Student: The target is a gephyrin-like protein from Euteleostomi, and the sequence may be only one domain of it. The binder is a nanobody, and both chains are numbered sequentially as shown.
Target sequence: MQGILDPRPTIIKARLSCDVKLDPRPEYHRCILTWHHQEPLPWAQSTGTQMSSRLMSMRSANGLLMLPPKTEQYVELHKGEVVDVMVIGRL
Starting nanobody: QVQLVETGGGLVQAGGSLRLSCATSGFISDGDLVGWYRQAPGKERELVASILVVPYIYYADSVKGRFTISRDNAKNTISLEMNSLKPDDTAVYYCNIKDLLSDEPPNWGQGTQVTVSS

Computed backbone of the complex, before any changes:
Amino acid sequence: MQGILDPRPTIIKARLSCDVKLDPRPEYHRCILTWHHQEPLPWAQSTGTQMSSRLMSMRSANGLLMLPPKTEQYVELHKGEVVDVMVIGRL
Amino acid sequence: QVQLVETGGGLVQAGGSLRLSCATSGFISDGDLVGWYRQAPGKERELVASILVVPYIYYADSVKGRFTISRDNAKNTISLEMNSLKPDDTAVYYCNIKDLLSDEPPNWGQGTQVTVSS
């Protein structure tokens, strides 16, 4: 296949697997994307959490969770909220 | 692994403009977070701007509307266009690349001095 197409990163919507506190600056966290049967959006599990690290230590991240900066009104995002994830590995 | 070389600094009068460039010896990939930091005398190094991919761009409030960060992965260059410069913008400016796909510490350049006179 010809390589003249600009390979732009694939960015998809995913649901957060757990609550996350936001930083004043944008943050980008490695995550594992998992699709559940008959759900249109995957779930994104950060590989940096202590519990996730122990459970996920033998799995490679396939996404980059793209967290917005915190605001005065929103200092965290909750489990199930939809966020952007850049795809970085095999799905 | 990259070497980073900042250029474009210098002395400029308030209200003037400068364009900083950062040349890299290696390839910049979509998983690299690129940024510009500055450190003024007596202050901590602060994040000025960062870009992962459009529209995922961050600007510090002190420079928003005056500075523009850009990256050109094909040319391995990172730029910071600085307009309406103020004496408070005087600092050493550093470019930085962090590979978000690894645990390696971020790459830093040696910095370029920007001095804004009144």
């Amino acid at each position: 296949m010809q390589g003249i197409l600009d390979p732009r990163p694939t960015i998809i919507k995913a649901r957060l697997s757990c609550d996350v506190k936001l930083d004043p600056r944008p943050e980008y966290h490695r995550c594992i994307l998992t699709w559940h049967h008959q759900e249109p959006l995957p779930w994104a599990q950060s590989t940096g959490t202590q519990m996730s690290s122990r459970l996920m230590s033998m799995r490679s991240a396939n996404g980059l969770l793209m967290l917005p900066p915190k605001t005065e009104q929103y200092v965290e995002l909750h489990k199930g909220e939809v966020v952007d994830v850049m795809v970085i590995g095999r799905l | 692994q990259v070497q980073l070389v900042e250029t474009g600094g210098g002395l400029v009068q308030a209200g003037g403009s400068l364009r900083l460039s950062c040349a890299t010896s290696g390839f910049i990939s979509d998983g690299d977070l690129v940024g510009w930091y500055r450190q003024a005398p007596g202050k901590e190094r602060e994040l000025v701007a960062s870009i992962l991919v459009v529209p995922y761009i961050y600007y510090a409030d002190s420079v928003k509307g005056r500075f523009t960060i850009s990256r050109d992965n094909a040319k391995n260059t990172i730029s910071l266009e600085m307009n309406s410069l103020k004496p408070d913008d005087t600092a050493v400016y550093y470019c930085n690349i962090k590979d978000l796909l690894s645990d390696e510490p971020p790459n830093w350049g040696q910095g370029t001095q920007v001095t804004v006179s009144s």
How does the starting design sit?

Tutor: All three binding loops, the CDRs, touch the target. In CDR1, the binder's Asp30 lies against target Pro9 and Leu33 against target Tyr28. In CDR2, Leu52 covers Tyr28 and Met86, Val53 meets Pro9, Tyr56 rests on Ile11, Met66 and Asp84 while hydrogen-bonding to Asp84, and Tyr58 covers Arg25 and Pro26. In CDR3, Leu100 meets Tyr28 and Leu64, Leu101 meets Ile88, and Asp103 forms a salt bridge with Arg30. Leu47, from the framework, also touches Arg25. Structures and outcomes alike are computed, not measured: they are plausible, but no experiment has checked them.

Student: The first candidate makes two substitutions, Asp30 to Phe in CDR1 and Tyr58 to Arg in CDR2. What happens?

Tutor: Predicted binding is greatly reduced, so the starting design remains the current lead. Asp30 had touched Pro9 and Tyr58 had covered Arg25 and Pro26; the model now finds no reliable placement for either replacement. One likely factor is that Arg58 brings positive charge towards the target's own Arg25, though the pair can't be separated.

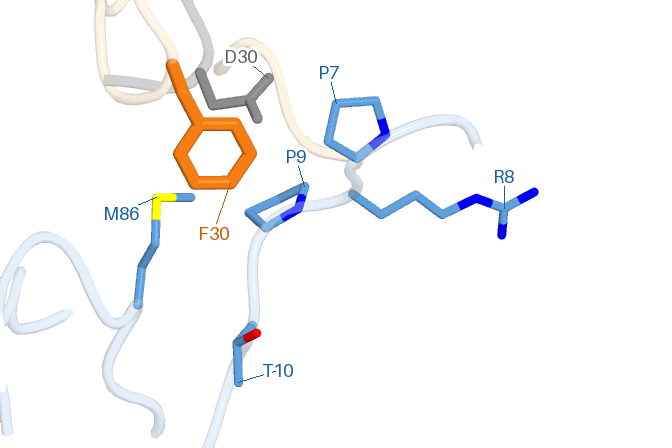
Asp30 to Phe laid onto the earlier pose, near target Pro7, Arg8, Pro9 and Met86, with the old side chain gray, the new one orange and the target blue. In every panel, a dashed line is a polar contact in that particular model; a bond that most other predictions lack is treated as absent in the text.

Student: Next, Leu52 to Pro in CDR2 comes with Leu101 to Val in CDR3. Does the lead change?

Tutor: No, this candidate ranks far worse. Leu52 had covered Tyr28 and Met86, and Leu101 had met Ile88, but neither new residue is positioned with any confidence. Proline is rigid and both replacements are smaller, so lost shape and lost greasy surface may each contribute.

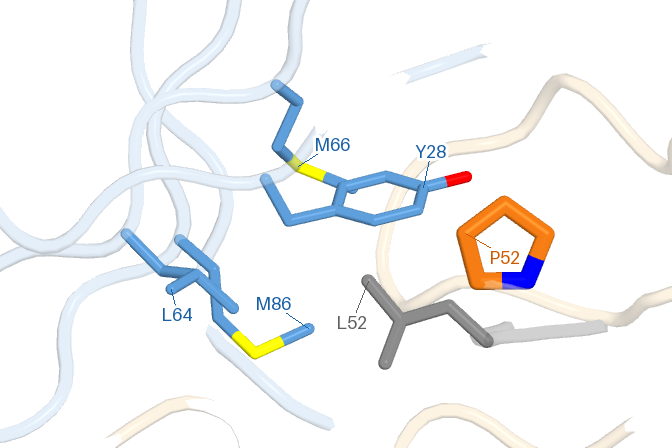
Leu52 to Pro laid onto the earlier pose, beside target Tyr28, Leu64, Met66 and Met86.

Student: Now Leu52 to Ile and Val54 to Trp, both in CDR2, on the starting design.

Tutor: Computed binding goes up, and this becomes the current lead. Ile52 keeps Leu52's contacts with Tyr28 and Met86, while residue 54 has no steady contact before or after. Elsewhere, the backbone of Leu101 gains a hydrogen bond to target Arg30. That may help, but the contacts don't show which substitution matters.

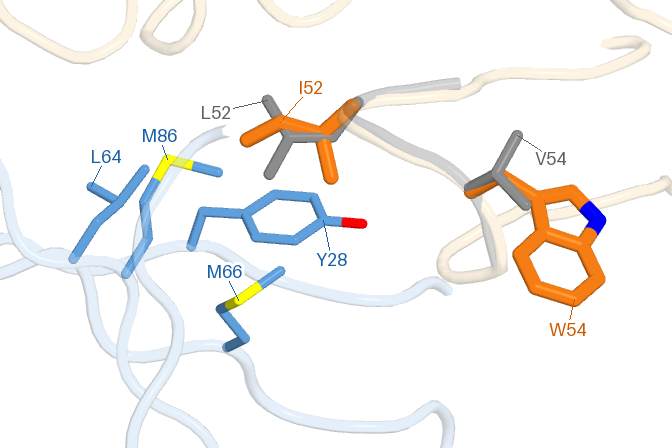
Leu52 to Ile and Val54 to Trp, with target Tyr28, Leu64, Met66 and Met86.

Student: On that lead, Ile52 goes to Leu and Val53 to Gly. Trp54 stays?

Tutor: It does, and this candidate ranks far lower, so the lead stands. Ile52 had been against Tyr28 and Met86, and Val53 against Pro9 and Met86; the predicted arrangement of both is now unreliable. Glycine has no side chain to replace valine's greasy contact, a probable part of the loss.

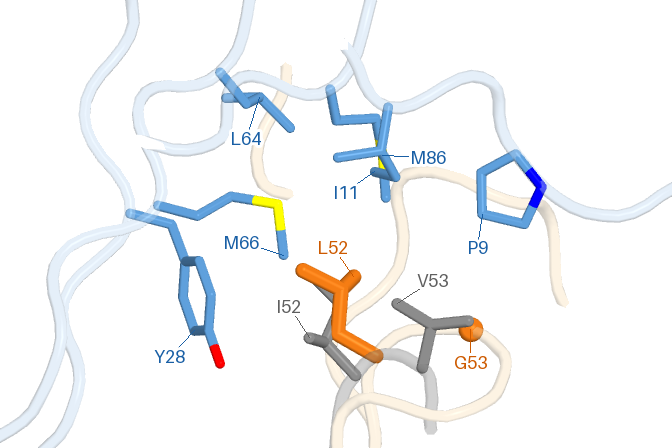
Ile52 to Leu and Val53 to Gly, near target Pro9, Tyr28 and Met86.

Student: Then Ile52 to Gly, with Asp103 to Met in CDR3?

Tutor: Predicted binding is sharply reduced, and nothing carries forward. Ile52 had filled the space by Tyr28 and Met86, and Asp103 had paired with Arg30. Glycine gives up the first side chain and uncharged methionine cannot form the salt bridge, so both changes plausibly hurt. The model offers no dependable new contacts.

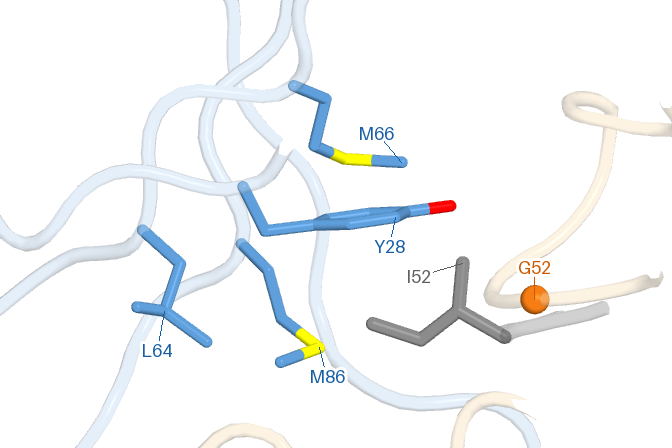
Ile52 to Gly, with target Tyr28, Leu64, Met66 and Met86.

Student: Leu33 to Phe in CDR1 and Tyr56 to Gly in CDR2 are next.

Tutor: That ranks far worse, leaving the lead in place. Leu33 had met Tyr28; Tyr56 had covered Ile11, Met66 and Asp84 and hydrogen-bonded to Asp84. Glycine can supply neither that ring nor a side-chain hydrogen bond, which probably costs a lot. Phe33's share is unclear, as neither residue settles in the prediction.

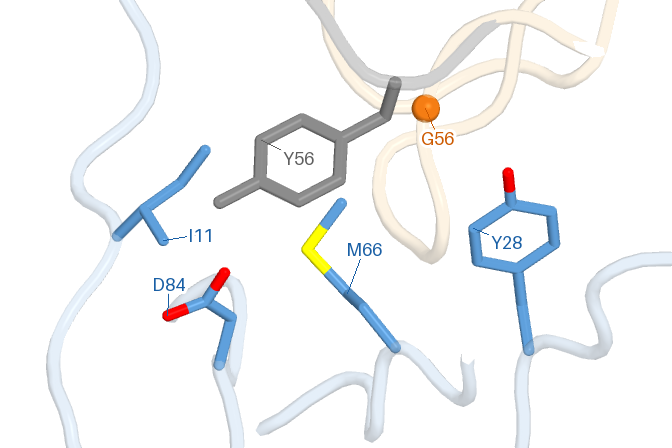
Tyr56 to Gly laid onto the earlier pose, near target Ile11, Tyr28, Met66 and Asp84.

Student: What about Asp30 to Glu together with Leu101 to Met?

Tutor: Predicted binding is essentially unchanged, so the lead is kept as it was. Glu30 still touches Pro9. Met101 reaches Arg30, Ala61, Leu64 and Ile88, where Leu101 had packed only on Ile88, but its backbone hydrogen bond to Arg30 disappears, as does Tyr56's packing on Asp84. Gains and losses may roughly cancel.

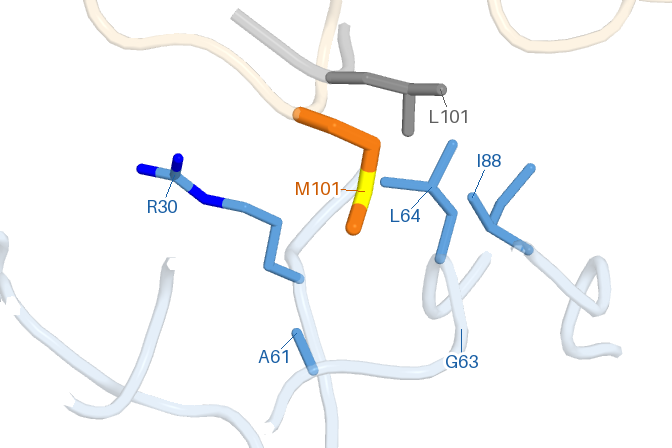
Leu101 to Met, surrounded by target Arg30, Ala61, Gly63, Leu64 and Ile88.

Student: Leu33 to Phe appears again, this time with Tyr58 to His.

Tutor: Computed binding drops steeply, and the lead doesn't move. Leu33's contact with Tyr28 and Tyr58's with Arg25 and Pro26 both give way to an uncertain placement. Phe33 has now been in two failing pairs; its larger ring may fit poorly beside Tyr28, but neither pair tests it alone.

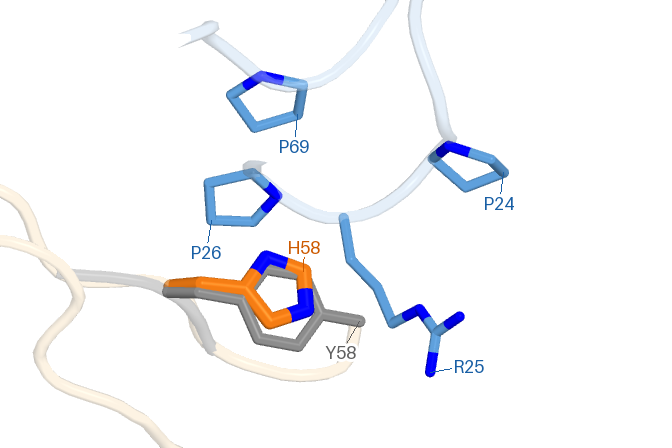
Tyr58 to His laid onto the earlier pose, by target Pro24, Arg25, Pro26 and Pro69.

Student: Suppose Tyr58 becomes Asn and Leu101 becomes Phe.

Tutor: This candidate ranks worse, though without a collapse, and is set aside. Asn58 still meets Pro26 but loses Arg25, consistent with its smaller side chain. Phe101 adds Arg30 and Leu64 to Ile88, yet the backbone hydrogen bond to Arg30 is gone. More contacts at 101 don't rescue the pair.

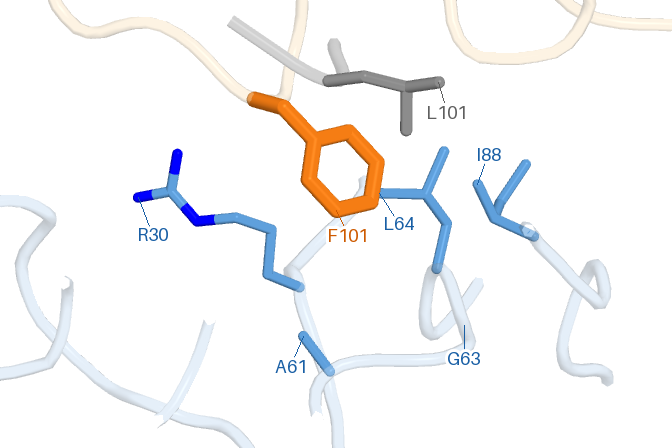
Leu101 to Phe, with target Arg30, Ala61, Gly63, Leu64 and Ile88.

Student: And Leu101 to Met by itself, keeping Asp30?

Tutor: It ranks better and becomes the current lead. Leu101 had packed on Ile88 and hydrogen-bonded to Arg30 through its backbone; Met101 gives up that bond but packs on Arg30, Ala61, Leu64 and Ile88. Its longer, flexible side chain probably explains the wider coverage. As a single substitution, the predicted gain belongs to it.

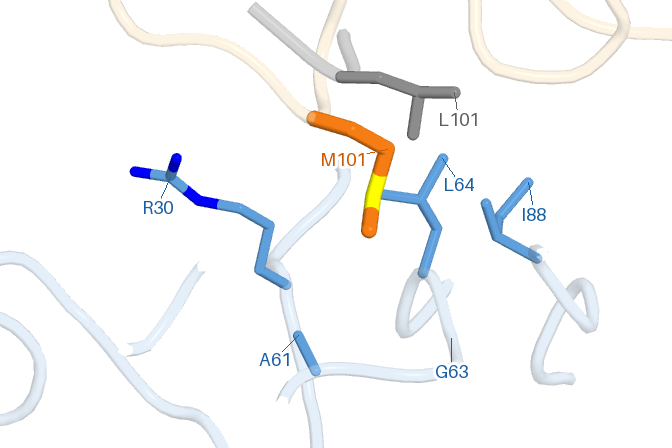
Leu101 to Met as a single substitution, among target Arg30, Ala61, Leu64 and Ile88.

Student: With Met101 in place, Leu100 goes to Gln and Ser102 to Asp, both in CDR3.

Tutor: Predicted binding is reduced, and the lead holds. Gln100 keeps Leu64 but loses Tyr28, while Met101 next door loses Ala61 and Leu64. Asp102 makes only marginal contact with Arg30, as Ser102 did. A polar glutamine is probably less suited than leucine to this greasy surface, although the two changes come together.

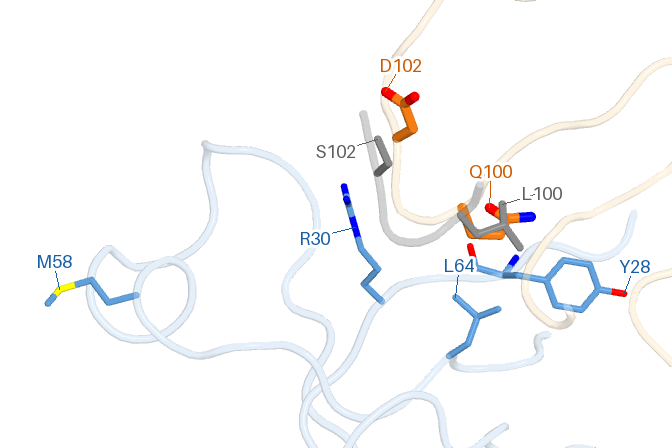
Leu100 to Gln and Ser102 to Asp, near target Tyr28, Arg30, Met58 and Leu64.

Student: Now Tyr58 to His alone.

Tutor: Predicted binding is unchanged, so Tyr58 stays in the lead. His58 covers the same Arg25 and Pro26 as the tyrosine did. Both are flat aromatic side chains, which may be why the swap is tolerated. It also makes His58 a less likely culprit in the earlier pair with Phe33.

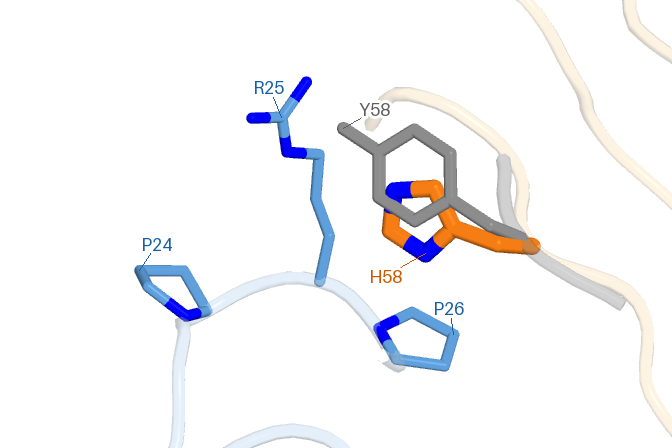
Tyr58 to His, with target Pro24, Arg25 and Pro26.

Student: Ile52 to Leu and Met101 to Leu are then tried together.

Tutor: This ranks far worse, and neither substitution is kept. Leu52 holds on to Tyr28 and Met86, while Leu101 falls back to Ile88 alone, losing Arg30, Ala61 and Leu64. The shorter reach at 101 likely contributes, but the contacts don't fully explain so large a drop.

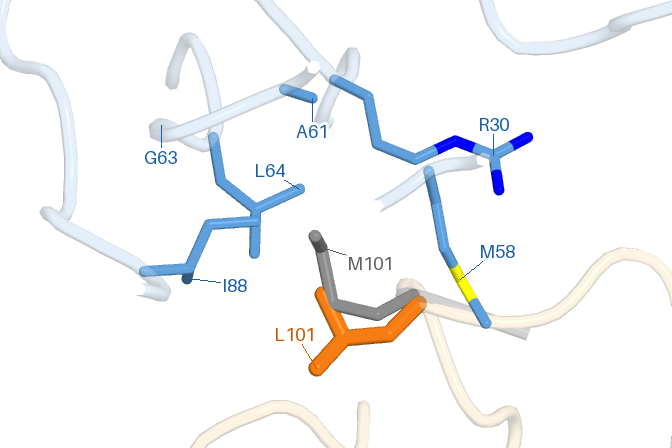
Met101 to Leu, near target Arg30, Met58, Ala61, Leu64 and Ile88.

Student: Val53 to Asn, again with Met101 to Leu?

Tutor: Computed binding falls heavily; the lead is unaffected. Val53 had packed on Pro9 and Met86, and Met101 on its four target residues, but the model can't place either replacement securely. Leu101 was workable beside Val53 in an earlier lead, so polar Asn53 on a greasy patch is a reasonable suspect, not a proven one.

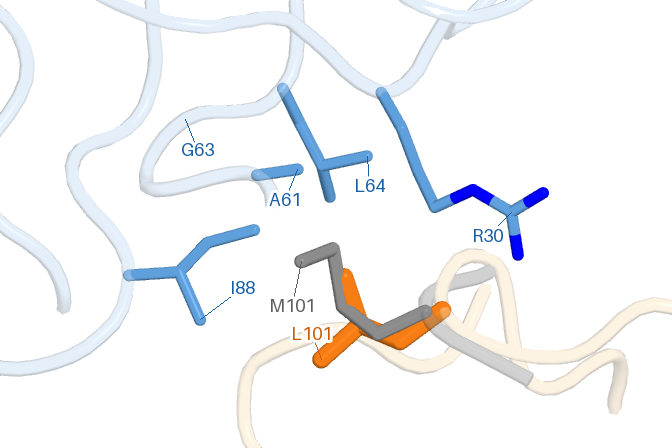
Met101 to Leu in the candidate that also carries Val53 to Asn, with target Arg30, Ala61, Leu64 and Ile88.

Student: Tyr56 to Thr plus Met101 to Arg?

Tutor: Predicted binding is much reduced, so the lead is retained. Tyr56's packing on Ile11, Met66 and Asp84, its hydrogen bond to Asp84, and Met101's broad coverage can no longer be read with confidence. Thr56 is much smaller than tyrosine, and Arg101 puts positive charge near target Arg30; either could plausibly hurt.

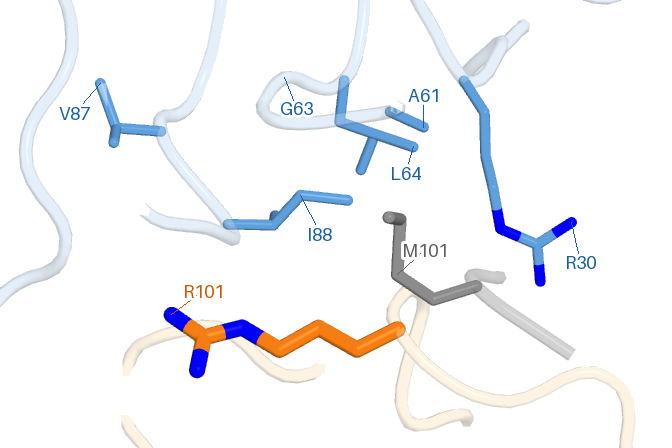
Met101 to Arg, by target Arg30, Ala61, Leu64, Val87 and Ile88.

Student: Ile52 to Phe, with nothing else altered?

Tutor: It ranks far lower, and Ile52 remains. That residue had packed on Tyr28 and Met86; Phe52 has no trustworthy position. Being alone, this substitution carries the whole predicted loss, and the likeliest reason is that the bulkier aromatic ring doesn't fit there.

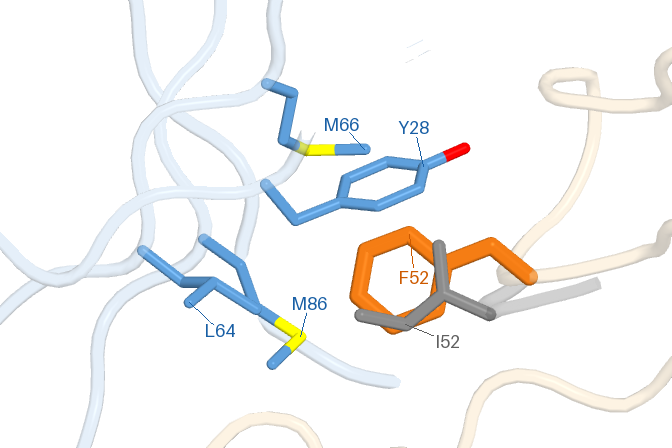
Ile52 to Phe, with target Tyr28, Leu64, Met66 and Met86.

Student: Next, Asp30 to Thr and Leu33 to Gly, both in CDR1.

Tutor: Predicted binding is strongly reduced, and the lead survives. Asp30 had touched Pro9 and Leu33 had packed on Tyr28, but the new loop isn't confidently placed. Gly33 removes a greasy side chain, a probable cost; Thr30's part can't be isolated.

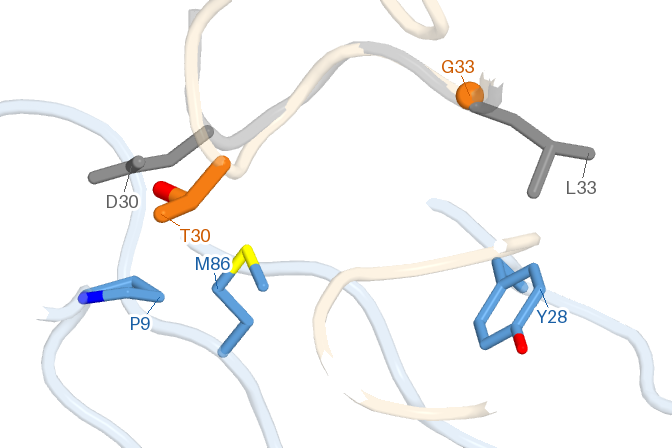
Asp30 to Thr and Leu33 to Gly laid onto the earlier pose, near target Pro9, Tyr28 and Met86.

Student: What do Asp30 to Trp and Glu104 to Asp in CDR3 do?

Tutor: Predicted binding is improved, and this is the new lead. Asp30 had touched only Pro9; Trp30 packs on Asp6, Arg8, Pro9 and Met86, and its side chain hydrogen-bonds to the backbone of Pro7. Residue 104 has no steady contact before or after. Trp30's large ring system probably drives the gain, though the two weren't tested apart.

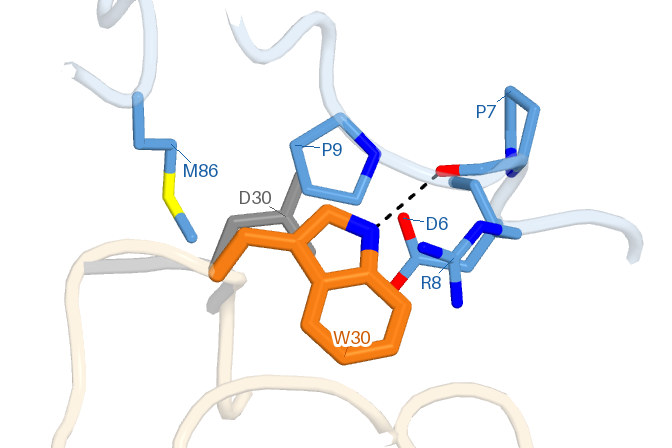
Asp30 to Trp, with target Asp6, Pro7, Arg8, Pro9 and Met86.

Student: So where does the design end up?

Tutor: This last lead is the best overall and ranks far better than the start. It carries Trp30, Ile52, Trp54, Met101 and Asp104. The modelled interface, held with moderate confidence, also shows Trp54's backbone hydrogen-bonding to Arg8, and framework Asn73 packing on and hydrogen-bonding to Asp6.
Final design: QVQLVETGGGLVQAGGSLRLSCATSGFISWGDLVGWYRQAPGKERELVASIIVWPYIYYADSVKGRFTISRDNAKNTISLEMNSLKPDDTAVYYCNIKDLMSDDPPNWGQGTQVTVSS

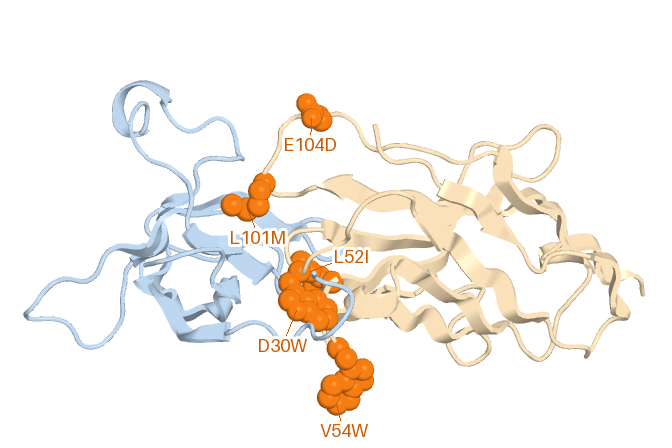
The whole final complex, target pale blue and binder pale orange, with side chains that differ from the start as orange spheres.

Student: What does this target want from a binder?

Tutor: The predictions favor a mostly greasy centre with polar anchors around it. At 52, facing Tyr28 and Met86, they favor isoleucine; phenylalanine alone fails, and proline and glycine fail in pairs. Leucine serves in the start, but both returns to it come in failing pairs. Keep Leu33 against Tyr28, Val53 against Pro9 and Met86, and Leu100 against Tyr28 and Leu64, since every replacement tried there sits in a lower-ranking pair.

At 101, a long, flexible methionine is favored over leucine, the one comparison made alone; valine, phenylalanine and arginine appear only in losing pairs. At 30, broad tryptophan looks best, with Glu104 to Asp as a caveat. Aromaticity may not be enough, because Phe30 fails alongside Arg58.

Keep Tyr56 for its packing and its bond to Asp84, and Asp103 for its salt bridge with Arg30; their replacements fail only in pairs. Position 58 accepts tyrosine or histidine over Arg25 and Pro26, while asparagine and arginine sit in losing pairs. Be wary of added positive charge near Arg25 or Arg30, and of glycine where a side chain fills the interface. The roles of Trp54 and Asp104 remain unresolved.